Student: The target is AMSH-like ubiquitin thioesterase 2 from Arabidopsis thaliana: MVTLSSPSPSLSCVENVTCKSSHVSRVLISGTDNINHGESSEAKILRDVHISERLLEDFTELARENTEKDLETCGTLAAFLERGIFYVTTLIIPKQESTSNSCQAMNEVEVFSIQNERELYPVGWIHTHPSQGCFMSSVDLHTHYSYQVMVPEAFAIVVAPTDSSKSYGIFKLTDPGGMEVLRGCSETGFHPHKEPEDGNPVYEHCSNVYKNSNLRFEIFDLR

The starting nanobody, numbered sequentially, is: DVQLVESGGGLVQAGGSLRLSCAASGFIFSFSPMYWGRQAPGKGREWVSGIWVTGSITAYASSVKGRFTISRDNAKNTLYLQMNNLKPEDTALYYCAKFDFGYFSPIYWGQGTQVTVSS

Here is the predicted structure of the unmutated complex.
């Protein structure tokens, strides 16, 4: 097990980690809603989230065998909160069942035990699209909804090694638009979602996630 | 088998209070995030509130924030929703739900307890 040290809050590298793709609507900064007709126009101020500069590389290597077999790999991301900043210090790779376009974790109790014992916030998840592009499927959006209702800063990382335009993306549901669409949807499996009534996309790139070159993290590979 | 049984609903006048309970069995309650949701007649399900495993993180829909308080007693495997200053628009069937990480469906829901707020 990698020794966890207290993260330094000093930012030696500040970068929004985003996915550039024609299949993904442009990100709107959630605090700049110009239409003010009710309480839905109040945007939450999202706390900054720091990830290790090595996170994507290390996850990609852990997923290599599955990716070569055209199978997805998924993991959860957990963070320590200090002075208003989430520091992602933990990647948990649960026992899982994968296909070429889905991944389902199988040992949730063990995942929650690790997070609870370390008093960590479940700030996100990461998975691969071995042969698909950098986007969030309908199933991915429903999975992400479960994180984002608990932690507004929750994010999803998609790693798409064969996407010629962008090899990864960091996404969230739009709030309130995408959150309301998913809240009202009881369908399962792959299905289309309605567009939000305000005309914004269902999901967007995160603007509050930063690479931090001083941040270390632990990996719990439970497979 | 996961079982979630809600109770504590009823008829109450506007401005009143109710406390809902959800008895849980069939899983390790203290390791599961829990939710309250509600469904008004002819409407889809609405998320109301969520609570993390130790109770240290809670979240609320904007329509109930400041009026409703979610809590849990891990020793009794019980989830609670304290509802104060109730309004007619709070009338709904209230469900507790268990988070099922990594699998969207099914979310394990209870059968619900009816809350009716009269003017």
């Amino acid at each position: 097990m990698v020794t966890l040290s207290s993260p330094s809050p000093s930012l030696s590298c500040v970068e929004n980690v985003t996915c550039k793709s024609s299949h993904v609507s442009r990100v709107l900064i959630s605090g700049t809603d110009n239409i003010n007709h009710g309480e839905s126009s109040e945007a939450k101020i999202l706390r900054d989230v720091h990830i290790s500069e090595r996170l994507l590389e290390d996850f990609t290597e852990l997923a290599r065998e599955n990716t070569e077999k055209d199978l997805e790999t998924c993991g959860t991301l957990a963070a320590f909160l200090e002075r208003g900043i989430f520091y992602v210090t933990t990647l948990i790779i649960p026992k899982q069942e994968s296909t070429s376009n889905s991944c389902q974790a199988m040992n949730e109790v063990e995942v929650f035990s690790i997070q609870n014992e370390r008093e960590l916030y479940p700030v996100g998840w990461i998975h691969t699209h071995p042969s698909q592009g950098c986007f969030m499927s309908s199933v991915d959006l429903h999975t992400h909804y479960s994180y984002q209702v608990m932690v507004p800063e929750a994010f999803a990382i998609v790693v798409a090694p064969t996407d010629s335009s962008k090899s990864y993306g960091i996404f969230k549901l739009t709030d309130p638009g995408g959150m309301e669409v998913l809240r009202g949807c009881s369908e399962t499996g792959f299905h289309p979602h309605k567009e939000p009534e305000d005309g914004n996309p269902v999901y967007e790139h995160c603007s509050n996630v930063y690479k931090n070159s001083n941040l270390r993290f632990e990996i719990f590979d439970l497979r | 088998d996961v079982q979630l049984v809600e109770s504590g609903g009823g008829l109450v006048q506007a401005g009143g209070s109710l406390r809902l309970s959800c008895a849980a069995s069939g899983f390790i309650f203290s390791f599961s995030p829990m939710y309250w949701g509600r469904q008004a007649p002819g409407k889809g399900r609405e998320w109301v509130s969520g609570i993390w495993v130790t109770g240290s993180i809670t979240a609320y829909a904007s329509s109930v924030k400041g009026r409703f308080t979610i809590s849990r007693d891990n020793a009794k495997n019980t989830l609670y929703l304290q509802m104060n200053n109730l309004k007619p628009e709070d009338t709904a069937l209230y469900y507790c739900a268990k988070f099922d990480f990594g699998y969207f469906s099914p979310i394990y829901w209870g059968q619900g307890t009816q809350v009716t707020v009269s003017s």

All structures and binding effects here are computed, not measured.

Say we engineer D100N into the binder's CDR3. Gain, loss, or no real change in binding?

Tutor: No real change is predicted. Neither version docks convincingly, so the start remains the incumbent, our best so far.

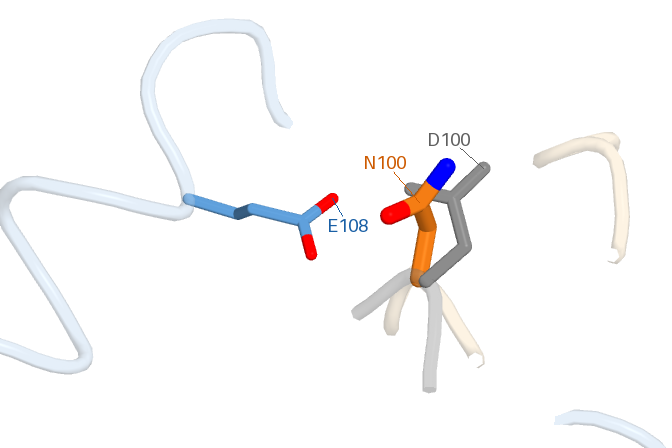
D100N is shown with target E108, the old side chain in gray, the new in orange and the target in blue. The close-ups each come from a single predicted structure, whose polar contacts are dashed; the text follows the consensus of the predictions, so the two can differ.

Student: How does I51W, in CDR2, stack up against the incumbent?

Tutor: Probably behind it, by prediction. There is still no reliable pose to explain why, and I51 stays.

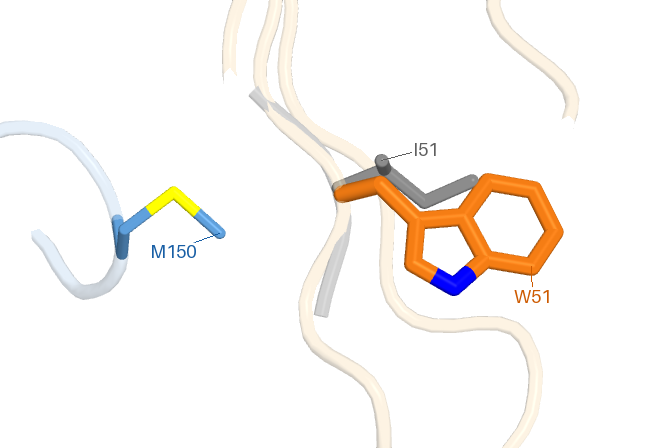
I51W is shown with target M150.

Student: Were the binder to carry T54N, also in CDR2, how would it fare?

Tutor: It is predicted to fare better, and becomes the incumbent. A credible pose emerges, though N54 only grazes target N116, which hardly explains the gain.

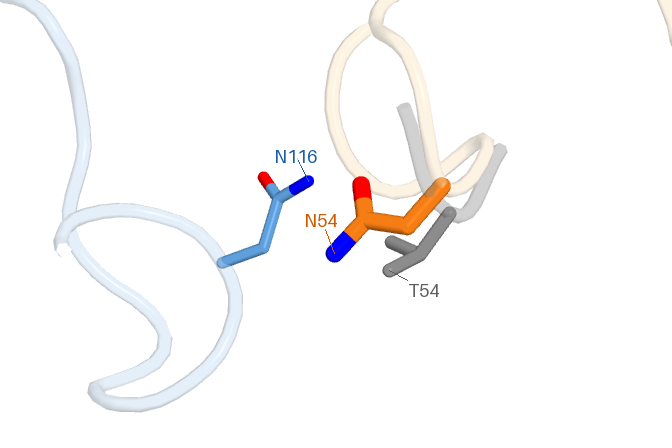
T54N is shown with target N116.

Student: In CDR3, Y103 rests on target Q104, while I107 has no steady partner. Does Y103S/I107H make association less stable?

Tutor: No, modelled stability is about the same, so the incumbent stays. The binder shifts, with S103 brushing target S146. New packing on target S113, R183 and S186 may offset contacts lost at P122, S146 and M150.

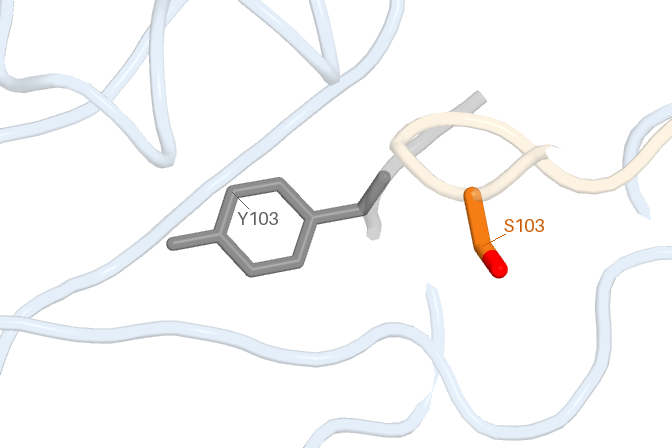
Y103S is shown with the old binder laid onto the new pose.

Student: Binder F31, in CDR1, lies against target V109, and D100 grazes target S146; I28 and S56 lack steady contacts. What would I28T/F31D/S56N/D100N bring: gain, loss or neither?

Tutor: A large predicted loss, with no dependable pose. Putting a charge beside the target's nonpolar V109 may be costly, but this mutant cannot single out F31D.

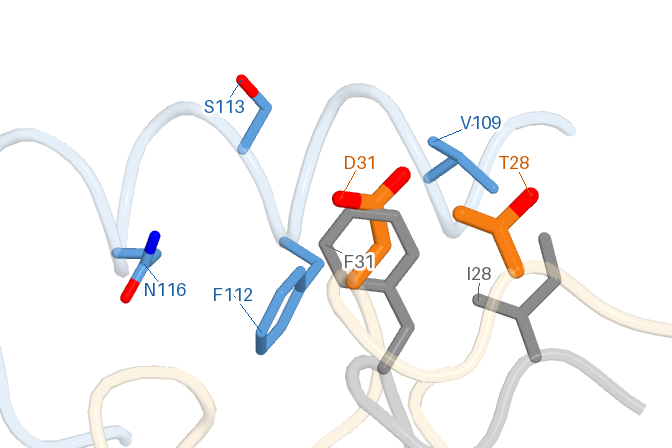
F31D and I28T are shown with target V109, F112, S113 and N116.

Student: Binder G50 and I51 skim target M150, F101 nestles against target F112, P122, S146 and Y147, and G102's backbone hydrogen-bonds to that S146. How does G50F/I51L/F101V/G102L compare?

Tutor: Far behind the incumbent in predicted binding, and the docking becomes uncertain. Bulk in place of two glycines may crowd the interface, and valine may be too short at 101.

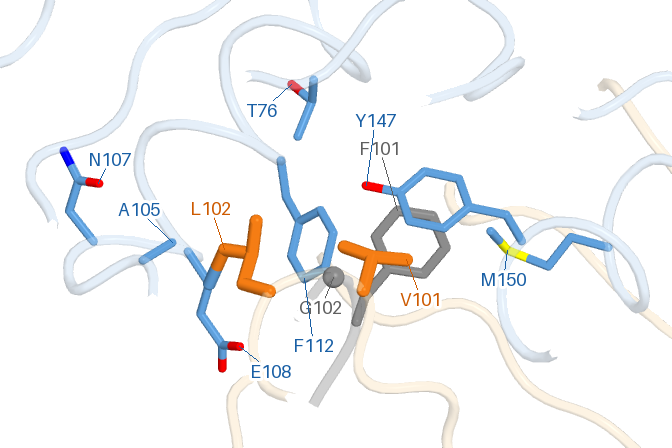
F101V and G102L are shown with target residues including E108, F112 and Y147.

Student: Binder W52 meets target F112 and P122 and hydrogen-bonds to N116. Binder I57 covers target Y121, P122, M150 and V151. With F31 on target V109 and Y103 on target Q104, how would F31V/W52F/I57W/Y103L fare?

Tutor: Far worse, the predictions say, with no trustworthy pose. Phenylalanine cannot donate tryptophan's hydrogen bond, and W57 may be too bulky, though the effects are inseparable here.

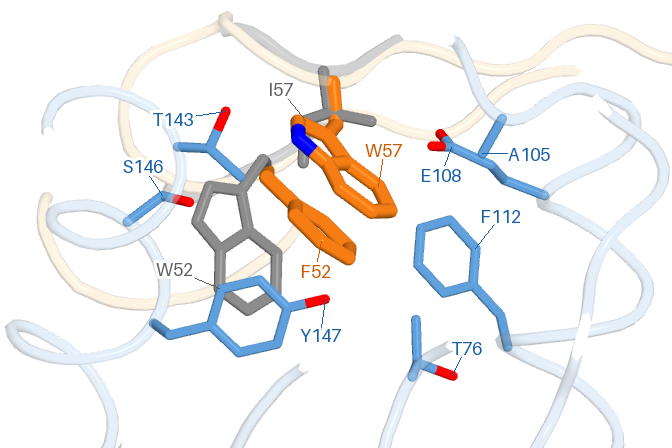
I57W and W52F are shown, old binder laid onto the new pose, with target residues including F112, S146 and Y147.

Student: P33, in CDR1, touches target F112, and I57 sits on that patch around target P122. Does P33M/I57F destabilize the association?

Tutor: Yes, computed stability falls sharply, and no clear pose survives. An aromatic ring may again fit poorly at 57, or CDR1 may need proline's rigidity.

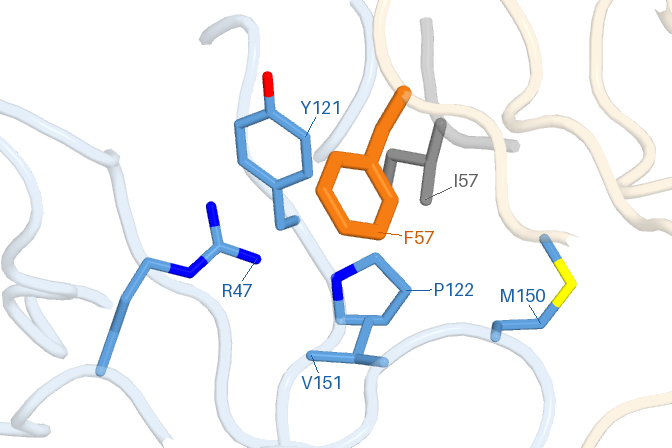
I57F is shown with target R47, Y121, P122, M150 and V151.

Student: Binder F104 leans on target H142 and T188, while I57, F101 and Y103 still meet target P122, F112 and Q104, respectively. Say we introduce I57L/F101L/Y103S/F104G. Gain or loss?

Tutor: No real change is expected, so the T54N mutant remains the incumbent. In a shifted pose, L101 packs against target T76, E108, V111 and F112. Binder S103 pairs backbones with target C103 and hydrogen-bonds to D140. These gains may be cancelled by losing F104's packing and position 57's contact with target V151.

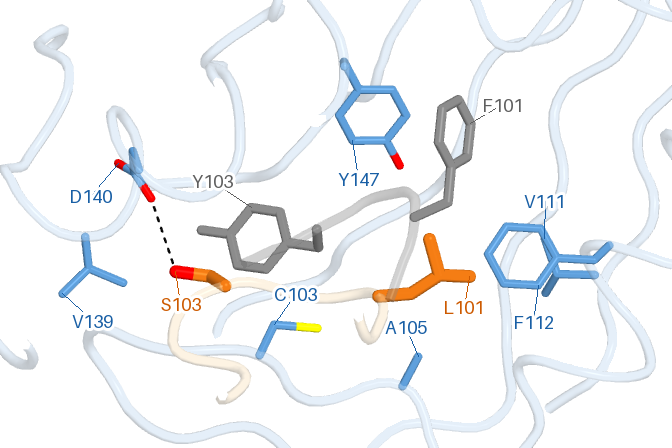
F101L and Y103S are shown, old binder laid onto the new pose, with target residues including C103, F112 and D140.

Student: Starting from those same contacts, with D100 grazing target S146, how does I57L/D100R/F101L/Y103S stack up?

Tutor: Ahead in predicted binding, making it the incumbent. The pose shifts, and L101 settles among target T76, A105, E108, V111 and F112, its backbone bonding to Q104 and E108. Binder S103 pairs with target C103 and touches W125, while R100 only brushes target Q104 and E108. The previous mutant shares three substitutions, so the advantage presumably comes from keeping F104 or from reversing the charge near acidic target E108.

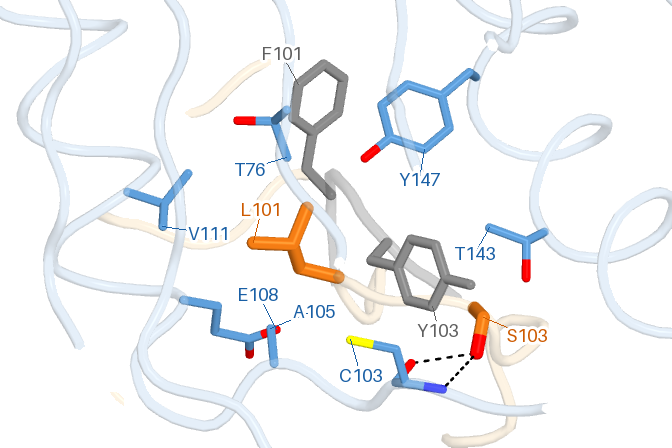
F101L and Y103S are shown, old binder laid onto the new pose, with target residues including T76, C103 and E108.

Student: Now I28 touches target V109, L57 covers target P122 and M150, and R100 and S103 sit as described. How would I28T/L57I/R100N/S103R fare?

Tutor: Worse, as modelled. Binder R103 forms salt bridges with target E72 and D140, but T28 scarcely reaches target V109. Binder E46 and F99 lose their packing on target R183 and Y147, and L101 its bond to target Q104. Those losses may outweigh the bridges.

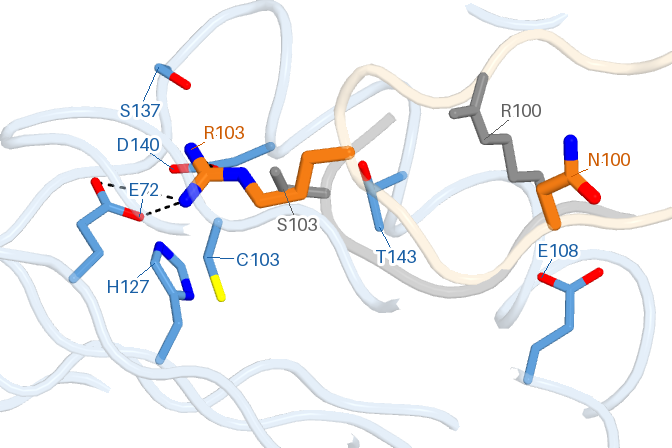
S103R and R100N are shown with target residues including E72, E108 and D140.

Student: Neither S56 nor I107 steadily contacts the target. Does S56N/I107H make association less stable?

Tutor: No, predicted stability is about level, and the incumbent stays. Neither new residue engages the target, which may be why.

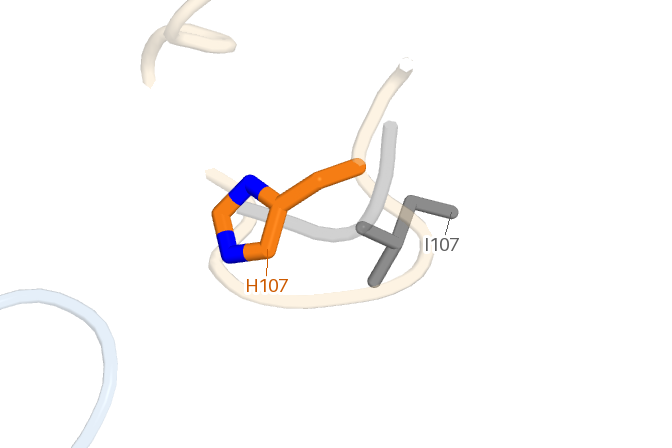
I107H is shown in close-up.

Student: S105, in CDR3, lightly touches target T143. Say we make S105G. Gain, loss or no change?

Tutor: A predicted loss. Glycine finds no steady partner, and despite some new contacts elsewhere, binder V53, N54 and F99 lose interactions with target F112, N116 and S146, respectively. Serine may help hold the loop's shape, and it stays.

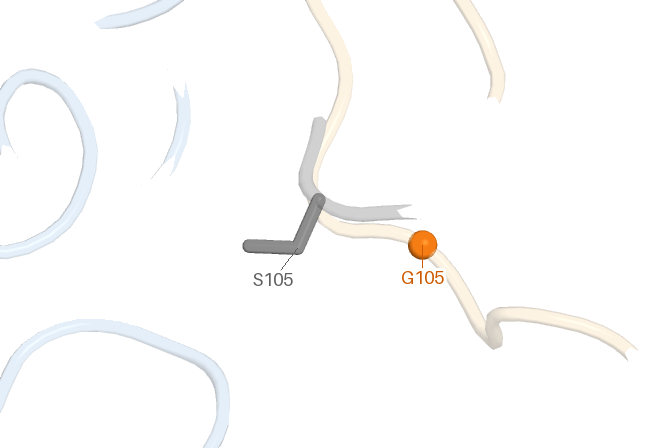
S105G is shown with the old binder laid onto the new pose.

Student: Binder F104 now rests on target Q104, and I107 remains unengaged. How does F104G/I107H compare with the incumbent?

Tutor: Far ahead in predicted binding, so both substitutions are kept. G104's backbone hydrogen-bonds to target T143, H107 bonds to target S146, and W52 gains a bond to target Q115. Removing the ring may let CDR3 settle closer. Each substitution also appears in earlier mutants that come out level, so the benefit seems to depend on context, and neither earns sole credit.

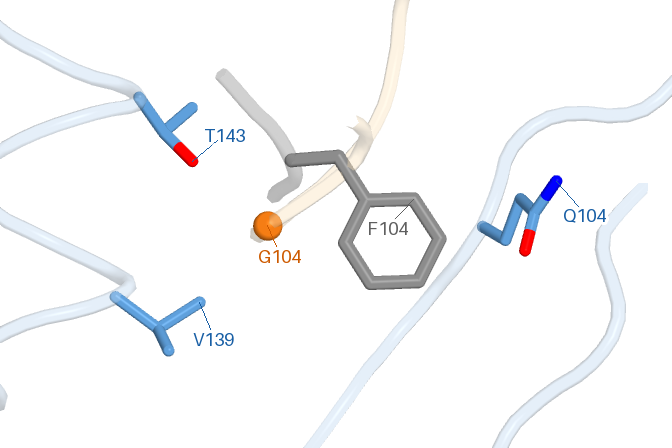
F104G is shown with target Q104, V139 and T143.

Student: Which design is best overall?

Tutor: T54N/I57L/D100R/F101L/Y103S/F104G/I107H, predicted to bind far better than the start, with a confidently modelled interface: DVQLVESGGGLVQAGGSLRLSCAASGFIFSFSPMYWGRQAPGKGREWVSGIWVNGSLTAYASSVKGRFTISRDNAKNTLYLQMNNLKPEDTALYYCAKFRLGSGSPHYWGQGTQVTVSS

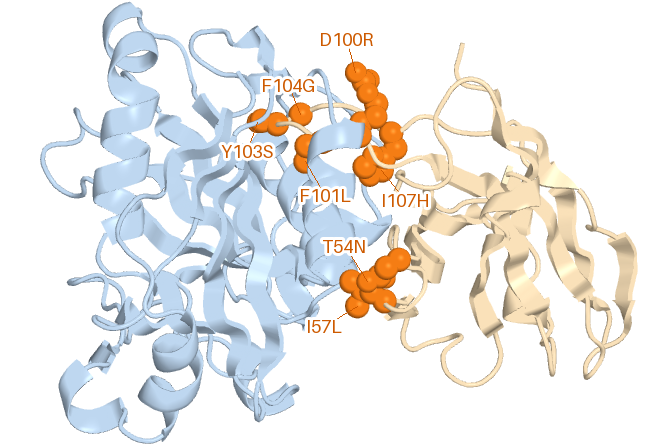
The final complex is shown with the target pale blue, the binder pale orange and side chains that differ from the start as orange spheres.

Student: What does this target want from a binder?

Tutor: The predictions favor nonpolar side chains over the target's V109, F112, P122 and M150, supplied by binder I28, F31, P33, W52 and a medium-sized aliphatic residue at 57. In CDR3 they favor leucine at 101, tucked against target T76, V111 and F112, alongside arginine at 100. Small residues at 103 and 104 offer backbone bonds to target C103 and T143, and histidine at 107 reaches target S146. Binder K98 and E46 add salt bridges to target E108 and R183. Asparagine at 54 and serine at 105 are favored despite light contact.

They disfavor glycine at 105 and probably tryptophan at 51. Judging only from combined substitutions, they also argue against aromatics at 57, aspartate at 31, and bulk at 50 and 102.